The surface this antibody Fv covers on its target, a glutaredoxin domain-containing protein, runs from a helix across an exposed strand edge to a second helix and nearby loops. The complexes are all models, so every structure and binding outcome here is a prediction, not a measurement.

Target: MVEIIMFTGDTCGKCKGAKFNLGNLPPEAKEKLNLIERNVDQDPMAKRILTEKMGLNTLPTFVIDGNYDKPLIGFEENMGKIMEVLGL

Starting Fv: VH: QVHLVQSGSELKKPGASVKVSCKASGYTLTSDPIKWVRQAPGQGLEWMGWISRGSGKPAYAQGFTGRFVFSLDTSVDTAFLEISSLKTEDTGIYYCATEEKEYDSSGFYSSFFPLVWGRGTLVTVSS VL: QSVLTQPPSASGTPGQSVNISCSGSSSNIFYLYVYWYQQLPGTAPKLLIYRDNKRPSGVPDRFSGSKSDTSASLAISGLRSEDEADYYCATKVPSLKGNLFGGGTKLTVL

Predicted starting complex, target first:
């Protein structure tokens, strides 16, 4: 299992694209993925984590297996890395 | 609807071995890791670790890396906990549990959490 | 060694409200989702609250969860005698691929 936290927002078009692509992963990869969406507009703690602890304001941002020190900023920029950790 | 059926209670002497089973039934045949939790008499819940149904690889919490062995028989959807060289302090209830995927309003699942627990297997070790 | 600290006991009278605290650190409270389990006498634990403040189907809304940077709280309003149980907070810890449990709180309804 790979845990990925995806920080999103209500008006984030790139977040919708990321969710669409992750939803179309092969079944074997989806079975390995524990995806947790944290919407910063609906979850004040998520907003504080993104902005205060990580120092970011870019969405979507991904955190793999709790590694808040090495966030993946942007889906298109990091799609290869995300697929690699899922064994693709 | 996930359902975990655990084997019956065991009474053992120190130095013996015990093997507790946890059969997944109903709707959980492809469920995620089987997790193991110990509860000593009058004590709290203690995380022991898990075994992946996909890889068959166990992961043990600190303090459970010796006499404790997790295994699977996927042909009958059953997980096992084996404890060797039993000690009286191994007395307790041993629970199996599994996570269940939750789907959000967009039809995309978002988290695993331990939703389903077996009833527990009491293991009593006394001389 | 991460620790989630709960009071060993709590009590209330029927109809009152009670809060059960779960103290930790930012690494196991702020960053991670908090879960609450109810364990009735002689039974397996049951999920009561997940992802800090959400209730599974069948859990009444008189149970609620909240948290701050280093602590979480389970609130039970309209206390009933059947709420007498042990209550555990937990976090899902990625490095363990599993759960870190609090020590548990025995709730007595007087």
């Amino acid at each position: 299992m790979v845990e990925i936290i995806m920080f999103t927002g209500d008006t984030c078009g790139k977040c919708k694209g990321a969710k669409f692509n992750l939803g179309n992963l092969p079944p074997e990869a989806k079975e390995k993925l524990n995806l947790i969406e944290r919407n910063v507009d609906q979850d004040p703690m998520a907003k504080r984590i993104l902005t205060e602890k990580m120092g970011l304001n870019t969405l979507p941002t991904f955190v793999i297996d709790g590694n808040y020190d090495k966030p993946l900023i942007g889906f298109e920029e990091n799609m290869g890395k995300i697929m690699e950790v899922l064994g693709l | 609807q996930v359902h975990l059926v655990q084997s019956g209670s065991e009474l053992k002497k120190p130095g013996a071995s015990v093997k507790v089973s946890c059969k997944a039934s109903g709707y959980t045949l492809t469920s995620d890791p089987i997790k193991w939790v110990r509860q000593a008499p009058g004590q709290g819940l203690e995380w022991m670790g898990w075994i992946s149904r996909g890889s068959g690889k166990p992961a043990y919490a600190q303090g459970f890396t010796g006499r404790f062995v997790f295994s699977l028989d996927t042909s009958v959807d059953t997980a096992f906990l084996e404890i060797s060289s039993l000690k009286t302090e191994d007395t307790g209830i041993y629970y199996c549990a599994t996570e269940e995927k939750e789907y959000d309003s967009s039809g995309f699942y978002s988290s695993f959490f331990p939703l389903v627990w077996g009833r527990g297997t009491l293991v009593t070790v006394s001389s | 060694q991460s620790v989630l600290t709960q009071p060993p006991s709590a009590s209330g009278t029927p109809g009152q409200s009670v809060n059960i605290s779960c103290s930790g650190s930012s690494s196991n409270i702020f960053y991670l989702y908090v879960y609450w389990y109810q364990q009735l006498p002689g039974t397996a634990p049951k999920l009561l609250i997940y992802r800090d403040n959400k209730r599974p189907s069948g859990v009444p809304d008189r149970f609620s969860g909240s948290k701050s940077d280093t602590s979480a709280s389970l609130a039970i309003s309209g206390l009933r005698s059947e709420d007498e149980a042990d209550y555990y907070c937990a976090t899902k810890v990625p490095s363990l691929k599993g759960n870190l449990f609090g020590g548990g709180t025995k709730l007595t309804v007087l």

Binder residues carry H: or L: for the heavy or light chain, numbered sequentially rather than by an antibody scheme; target residues have no prefix. At the outset, CDR-H3 rests H:F108 against L22, G23 and L35, while CDR-L1 covers M45, R48, I49 and K53, and L:D69 forms a salt bridge with R48. Each round alters the parent, the best design so far.

The opening round tries H:F108Y/L:Y33D and gives a poorer predicted binder, with no reliable placement on the target. One swap adds a hydroxyl at the hydrophobic L22/L35 patch, and the other replaces a ring lying on I36 and R38 with a charge. Either could be costly to bury.

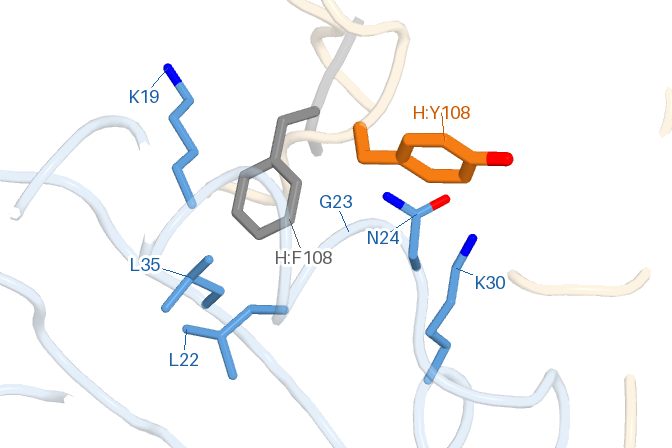
H:F108Y near L22, G23 and L35, with the old side chain gray, the new one orange and target residues blue. In every panel, a dashed line is a polar contact in that particular model; the description keeps to bonds found in a majority of the models.

H:S110Q/L:Y31L is predicted to boost binding and becomes the parent. The leucine keeps the tyrosine's contacts with I49, K53 and Y68, and its backbone adds a hydrogen bond to R38, so an aromatic ring seems unnecessary here. The glutamine only grazes L35 and E37.

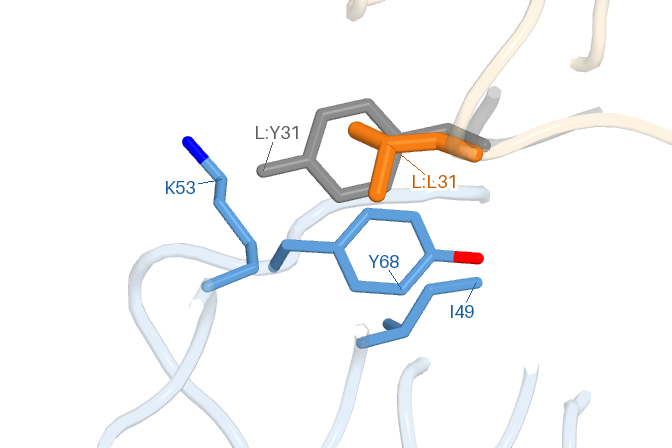
L:Y31L with I49, K53 and Y68.

Next, H:D104E/H:S106A/H:S111T/L:K92G is computed to be unfavorable. H:D104's salt bridge to K19 goes, while the acid remains near the like-charged E37. The hydrogen bonds from H:S111 to N34 and from L:L31 to Y68 also disappear. These polar losses may explain the result, and the parent stays.

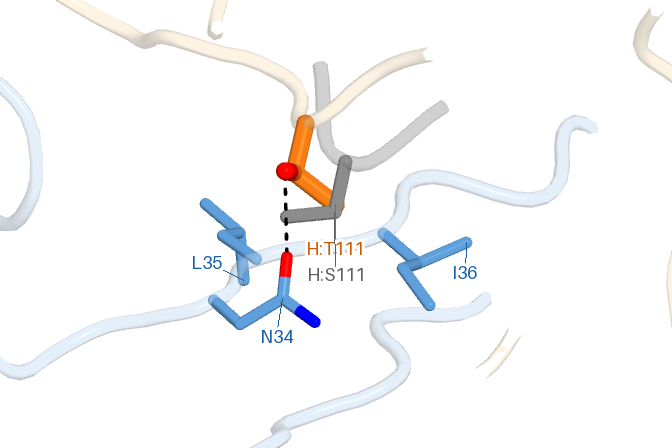
H:S111T with N34, L35 and I36.

With H:G54Y/H:Y109F we get a better predicted binder, and both swaps are kept. H:Y54 gives CDR-H2 a ring against E31, where glycine made no lasting contact. H:Y109 touched M1 and hydrogen-bonded to the L33 backbone; phenylalanine instead settles among G23, K30, L33 and L35, a largely nonpolar site that plausibly suits a ring without a hydroxyl. The gain comes despite loss of the H:D104 salt bridge.

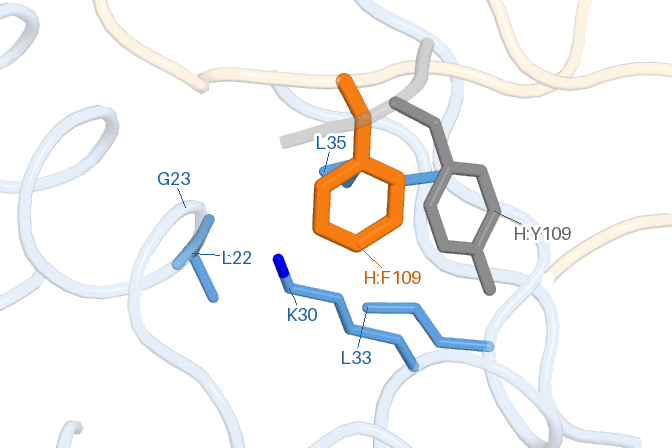
H:Y109F among G23, K30, L33 and L35, with the old binder overlaid on the new pose.

H:D32S/L:K92Y leaves predicted binding about the same, so the parent stands. L:K92 gives up a hydrogen bond to N34, while the tyrosine bonds to the M1 backbone and leans on E3, perhaps an even trade. Neither residue at H:32 does more than brush the target.

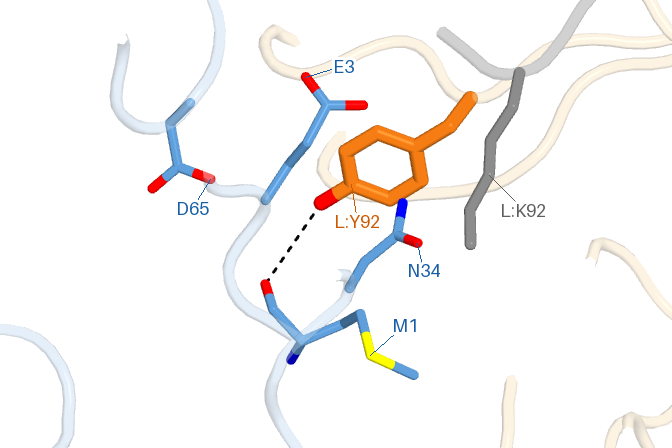
L:K92Y with M1, E3, N34 and D65.

For H:S111T/H:F112I/L:Y33V/L:K92Y, the result is a far better predicted binder and a new parent. H:T111 preserves serine's hydrogen bonds to the L35 backbone and trades the one to N34 for one to the L33 backbone. A beta-branched residue may help hold the loop extended along this strand. L:V33 keeps only the I36 contact of the larger tyrosine, and L:R51 joins it there. L:Y92 again replaces the N34 bond with contacts to M1 and E3, while H:112 stays off the target. Both H:S111T and L:K92Y have already appeared without an overall gain, so context probably matters, and no single swap can take the credit.

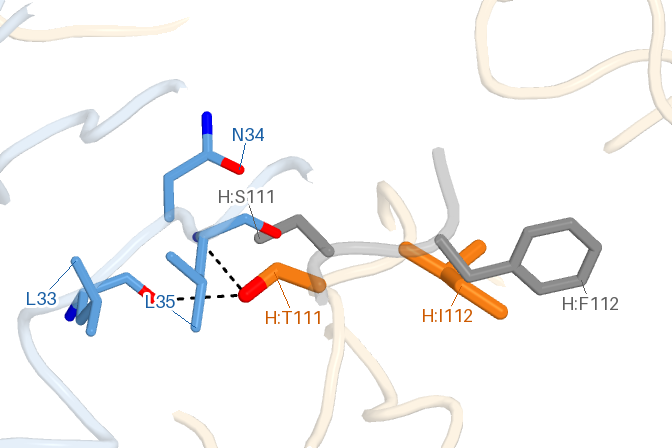
H:S111T/H:F112I near L33, N34 and L35.

H:S52K/H:S55I is predicted to diminish binding sharply and is dropped. Lysine near the acidic E31 sounds attractive, but it forms no salt bridge, reaching M1 and the E31 backbone in place of serine's hydrogen bond. H:P33 and H:R53 lose their hold on E31, and H:Y54 leaves E28, suggesting that the long side chain displaces its neighbors. H:I55 finds no partner.

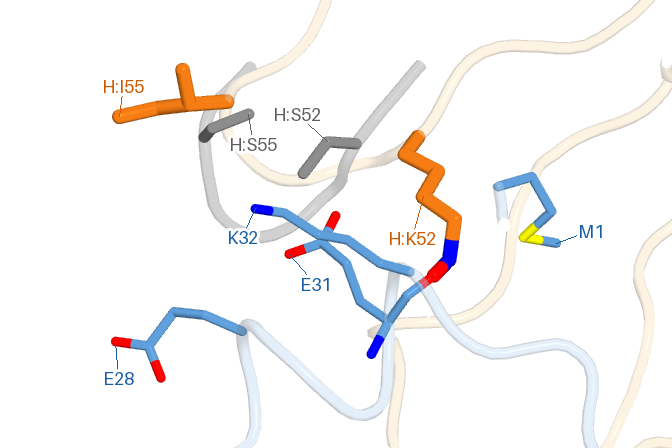
H:S52K/H:S55I with M1, E28, E31 and K32.

The combination H:K35R/H:F109R/L:V33P/L:D52S makes a much poorer predicted binder, for which no dependable complex emerges. H:K35 and L:D52 were peripheral, so suspicion falls on the other two swaps. Arginine brings a charge to the nonpolar site beside K30, and proline may distort CDR-L1 where valine met I36. The parent is unchanged.

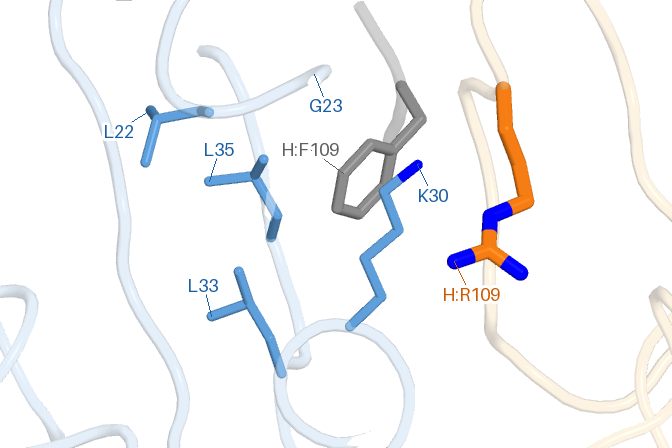
H:F109R near G23, K30, L33 and L35, with the variant overlaid on the earlier pose.

H:F113P/L:L32A is computed to be favorable and is carried forward. Where leucine only skimmed R38, the alanine's backbone hydrogen-bonds to it, and L:F30 and L:K67 regain contacts with R48 and M45, respectively. The smaller side chain may let CDR-L1 sit closer. H:P113 has no persistent target contact, so any contribution is presumably through loop shape.

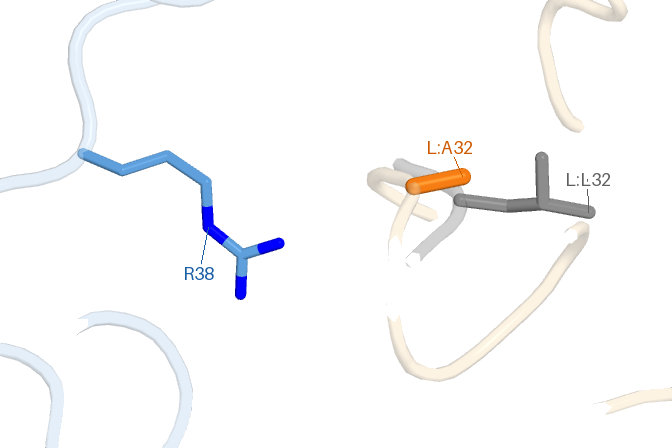
L:L32A beside R38.

Then H:R53T/L:N99F is predicted to diminish binding and is set aside. Locally it looks productive: threonine adds a hydrogen bond to E31, and phenylalanine reaches M1, which asparagine did not. However, the backbones of L:F30 and L:A32 both release R38, and H:F109 loses L33, which may outweigh those additions.

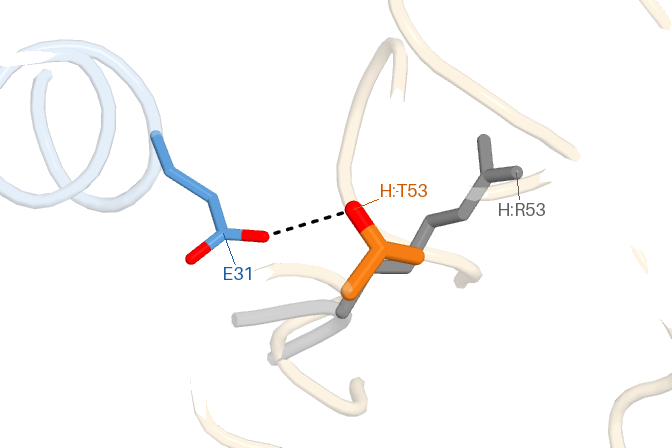
H:R53T beside E31.

Predicted binding is essentially unchanged by H:D32S/L:P94G, and the parent remains. Glycine gives up proline's packing on D65, but L:S95 gains a backbone hydrogen bond and L:K97 a salt bridge to that residue. A more flexible CDR-L3 seems to find an equivalent grip. H:32 remains marginal.

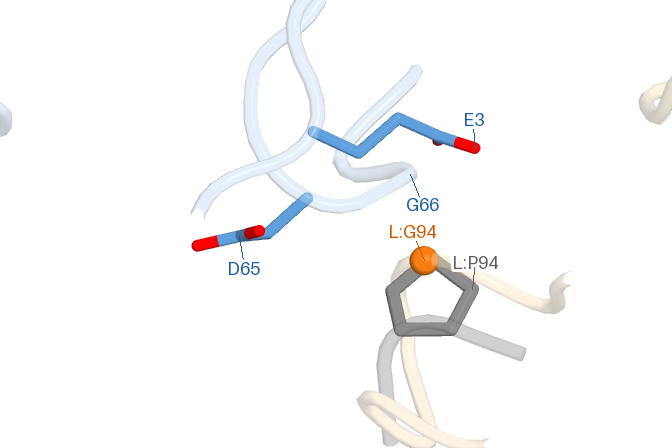
L:P94G with E3, D65 and G66.

H:T30R/H:S52Y/H:Y54F/H:F108I is computed to be strongly unfavorable and is discarded. In the parent, H:F108 spans M6, K19, L22, L35 and E37; isoleucine reaches only K16 and K19, apparently leaving the hydrophobic patch unfilled. H:Y52 also replaces the serine's bond to E31 with bulk against M1, E31 and K32. H:F54 retains the ring contacts with P27, E28 and E31, and H:R30 stays clear of the target.

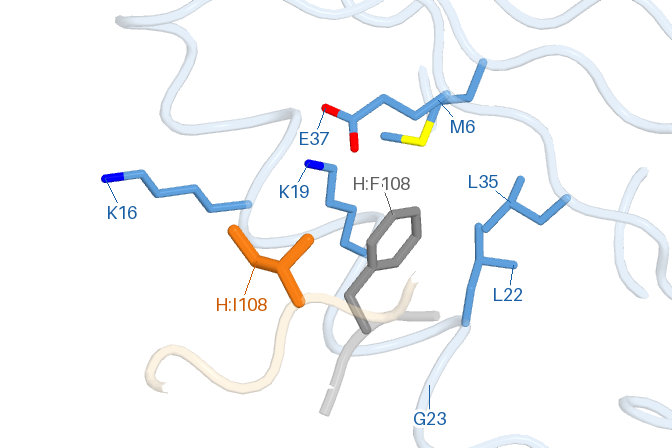
H:F108I with M6, K16, K19, L22, L35 and E37.

A poorer predicted binder comes from H:P33A/H:G107D/H:F109V/L:D52E, so the parent holds. Two salt bridges appear, H:D107 to K16 and L:E52 to R38, though the latter acid also lies near D43, and H:A33 still touches E31. But valine hardly reaches the target where H:F109 was well seated, and H:F108 loses M6, K19 and E37 packing. Exposed charge pairs probably cannot repay the lost aromatic burial.

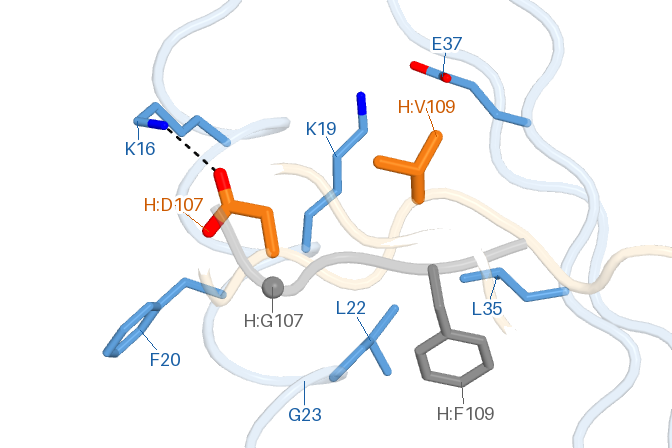
H:F109V/H:G107D with K16, K19, F20, L22 and L35.

H:P33G/H:R53T is computed to be roughly neutral and is not adopted. Glycine exchanges proline's packing on E31 for a backbone hydrogen bond, and threonine again adds its own bond there. Meanwhile CDR-L1 loses backbone bonds to R38 and Y68, so gains at one end may cancel losses at the other.

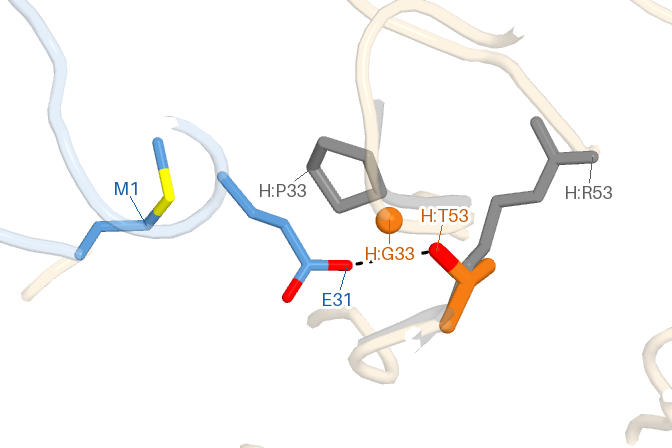
H:P33G/H:R53T near M1 and E31.

The pair H:P33T/L:P94T is predicted to diminish binding, leaving the parent in place. The threonines keep the prolines' contacts with E31 and D65, and L:T94 adds E3. The contacts do not explain this loss.

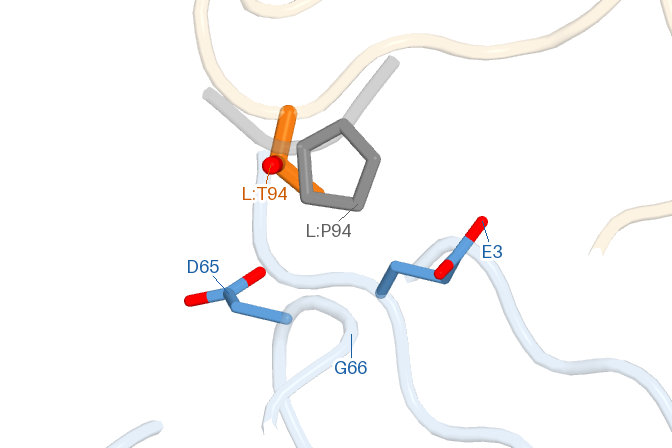
L:P94T with E3, D65 and G66.

H:E99D/L:P94G makes little difference to predicted binding and is not kept. Either acid at H:99 only approaches M1. With glycine at L:94, L:S95 and L:K97 again engage D65 while L:Y92 loses its packing on M1, which looks like another balanced exchange.

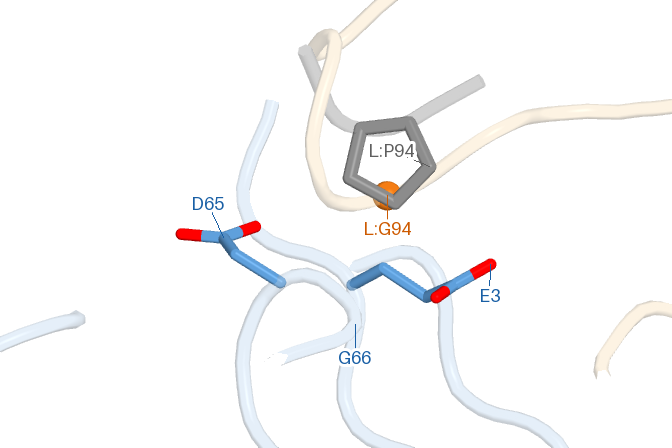
L:P94G near E3, D65 and G66.

The best design overall is the parent formed by H:F113P/L:L32A, a far better predicted binder than the start, with a confidently modeled interface. In all it carries H:G54Y/H:Y109F/H:S110Q/H:S111T/H:F112I/H:F113P and L:Y31L/L:L32A/L:Y33V/L:K92Y.

Final Fv: VH: QVHLVQSGSELKKPGASVKVSCKASGYTLTSDPIKWVRQAPGQGLEWMGWISRYSGKPAYAQGFTGRFVFSLDTSVDTAFLEISSLKTEDTGIYYCATEEKEYDSSGFFQTIPPLVWGRGTLVTVSS VL: QSVLTQPPSASGTPGQSVNISCSGSSSNIFLAVVYWYQQLPGTAPKLLIYRDNKRPSGVPDRFSGSKSDTSASLAISGLRSEDEADYYCATYVPSLKGNLFGGGTKLTVL

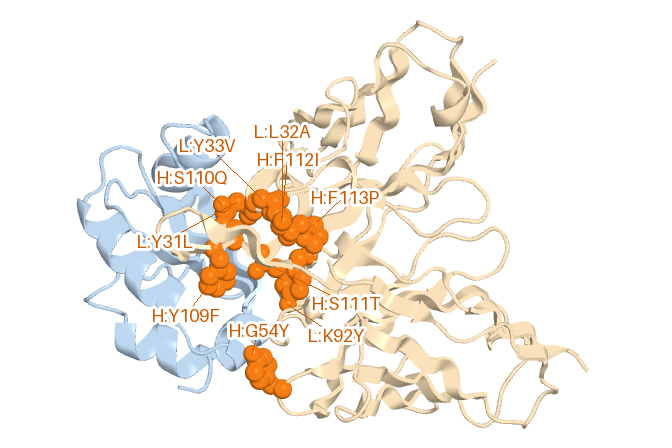
The final complex, with the target pale blue, the binder pale orange and side chains that differ from the start as orange spheres.

Since the swaps all came in groups, the preferences at single positions are inferences. At the center, the predictions favor phenylalanines at H:108 and H:109 over the patch around L22, L33 and L35. Beside them, H:Q110 and H:T111 supply hydrogen bonds to the target backbone at L33, L35 and E37. Toward P27, E28 and E31, the models favor a ring at H:54 and a small hydrogen-bonding residue at H:52.

On the light chain, the favored arrangement has L:F30 and L:L31 as hydrophobic cover for the helix around I49, a small L:A32 with its backbone available to R38, and a compact nonpolar L:V33 on I36. L:D69 pairs with R48, L:Y92 covers M1 and E3, and L:94 accepts proline or glycine near D65. The predictions argue against shrinking the central rings or making them polar, adding bulk at H:52, placing an acid or proline at L:33, and gaining peripheral contacts at the expense of the central packing.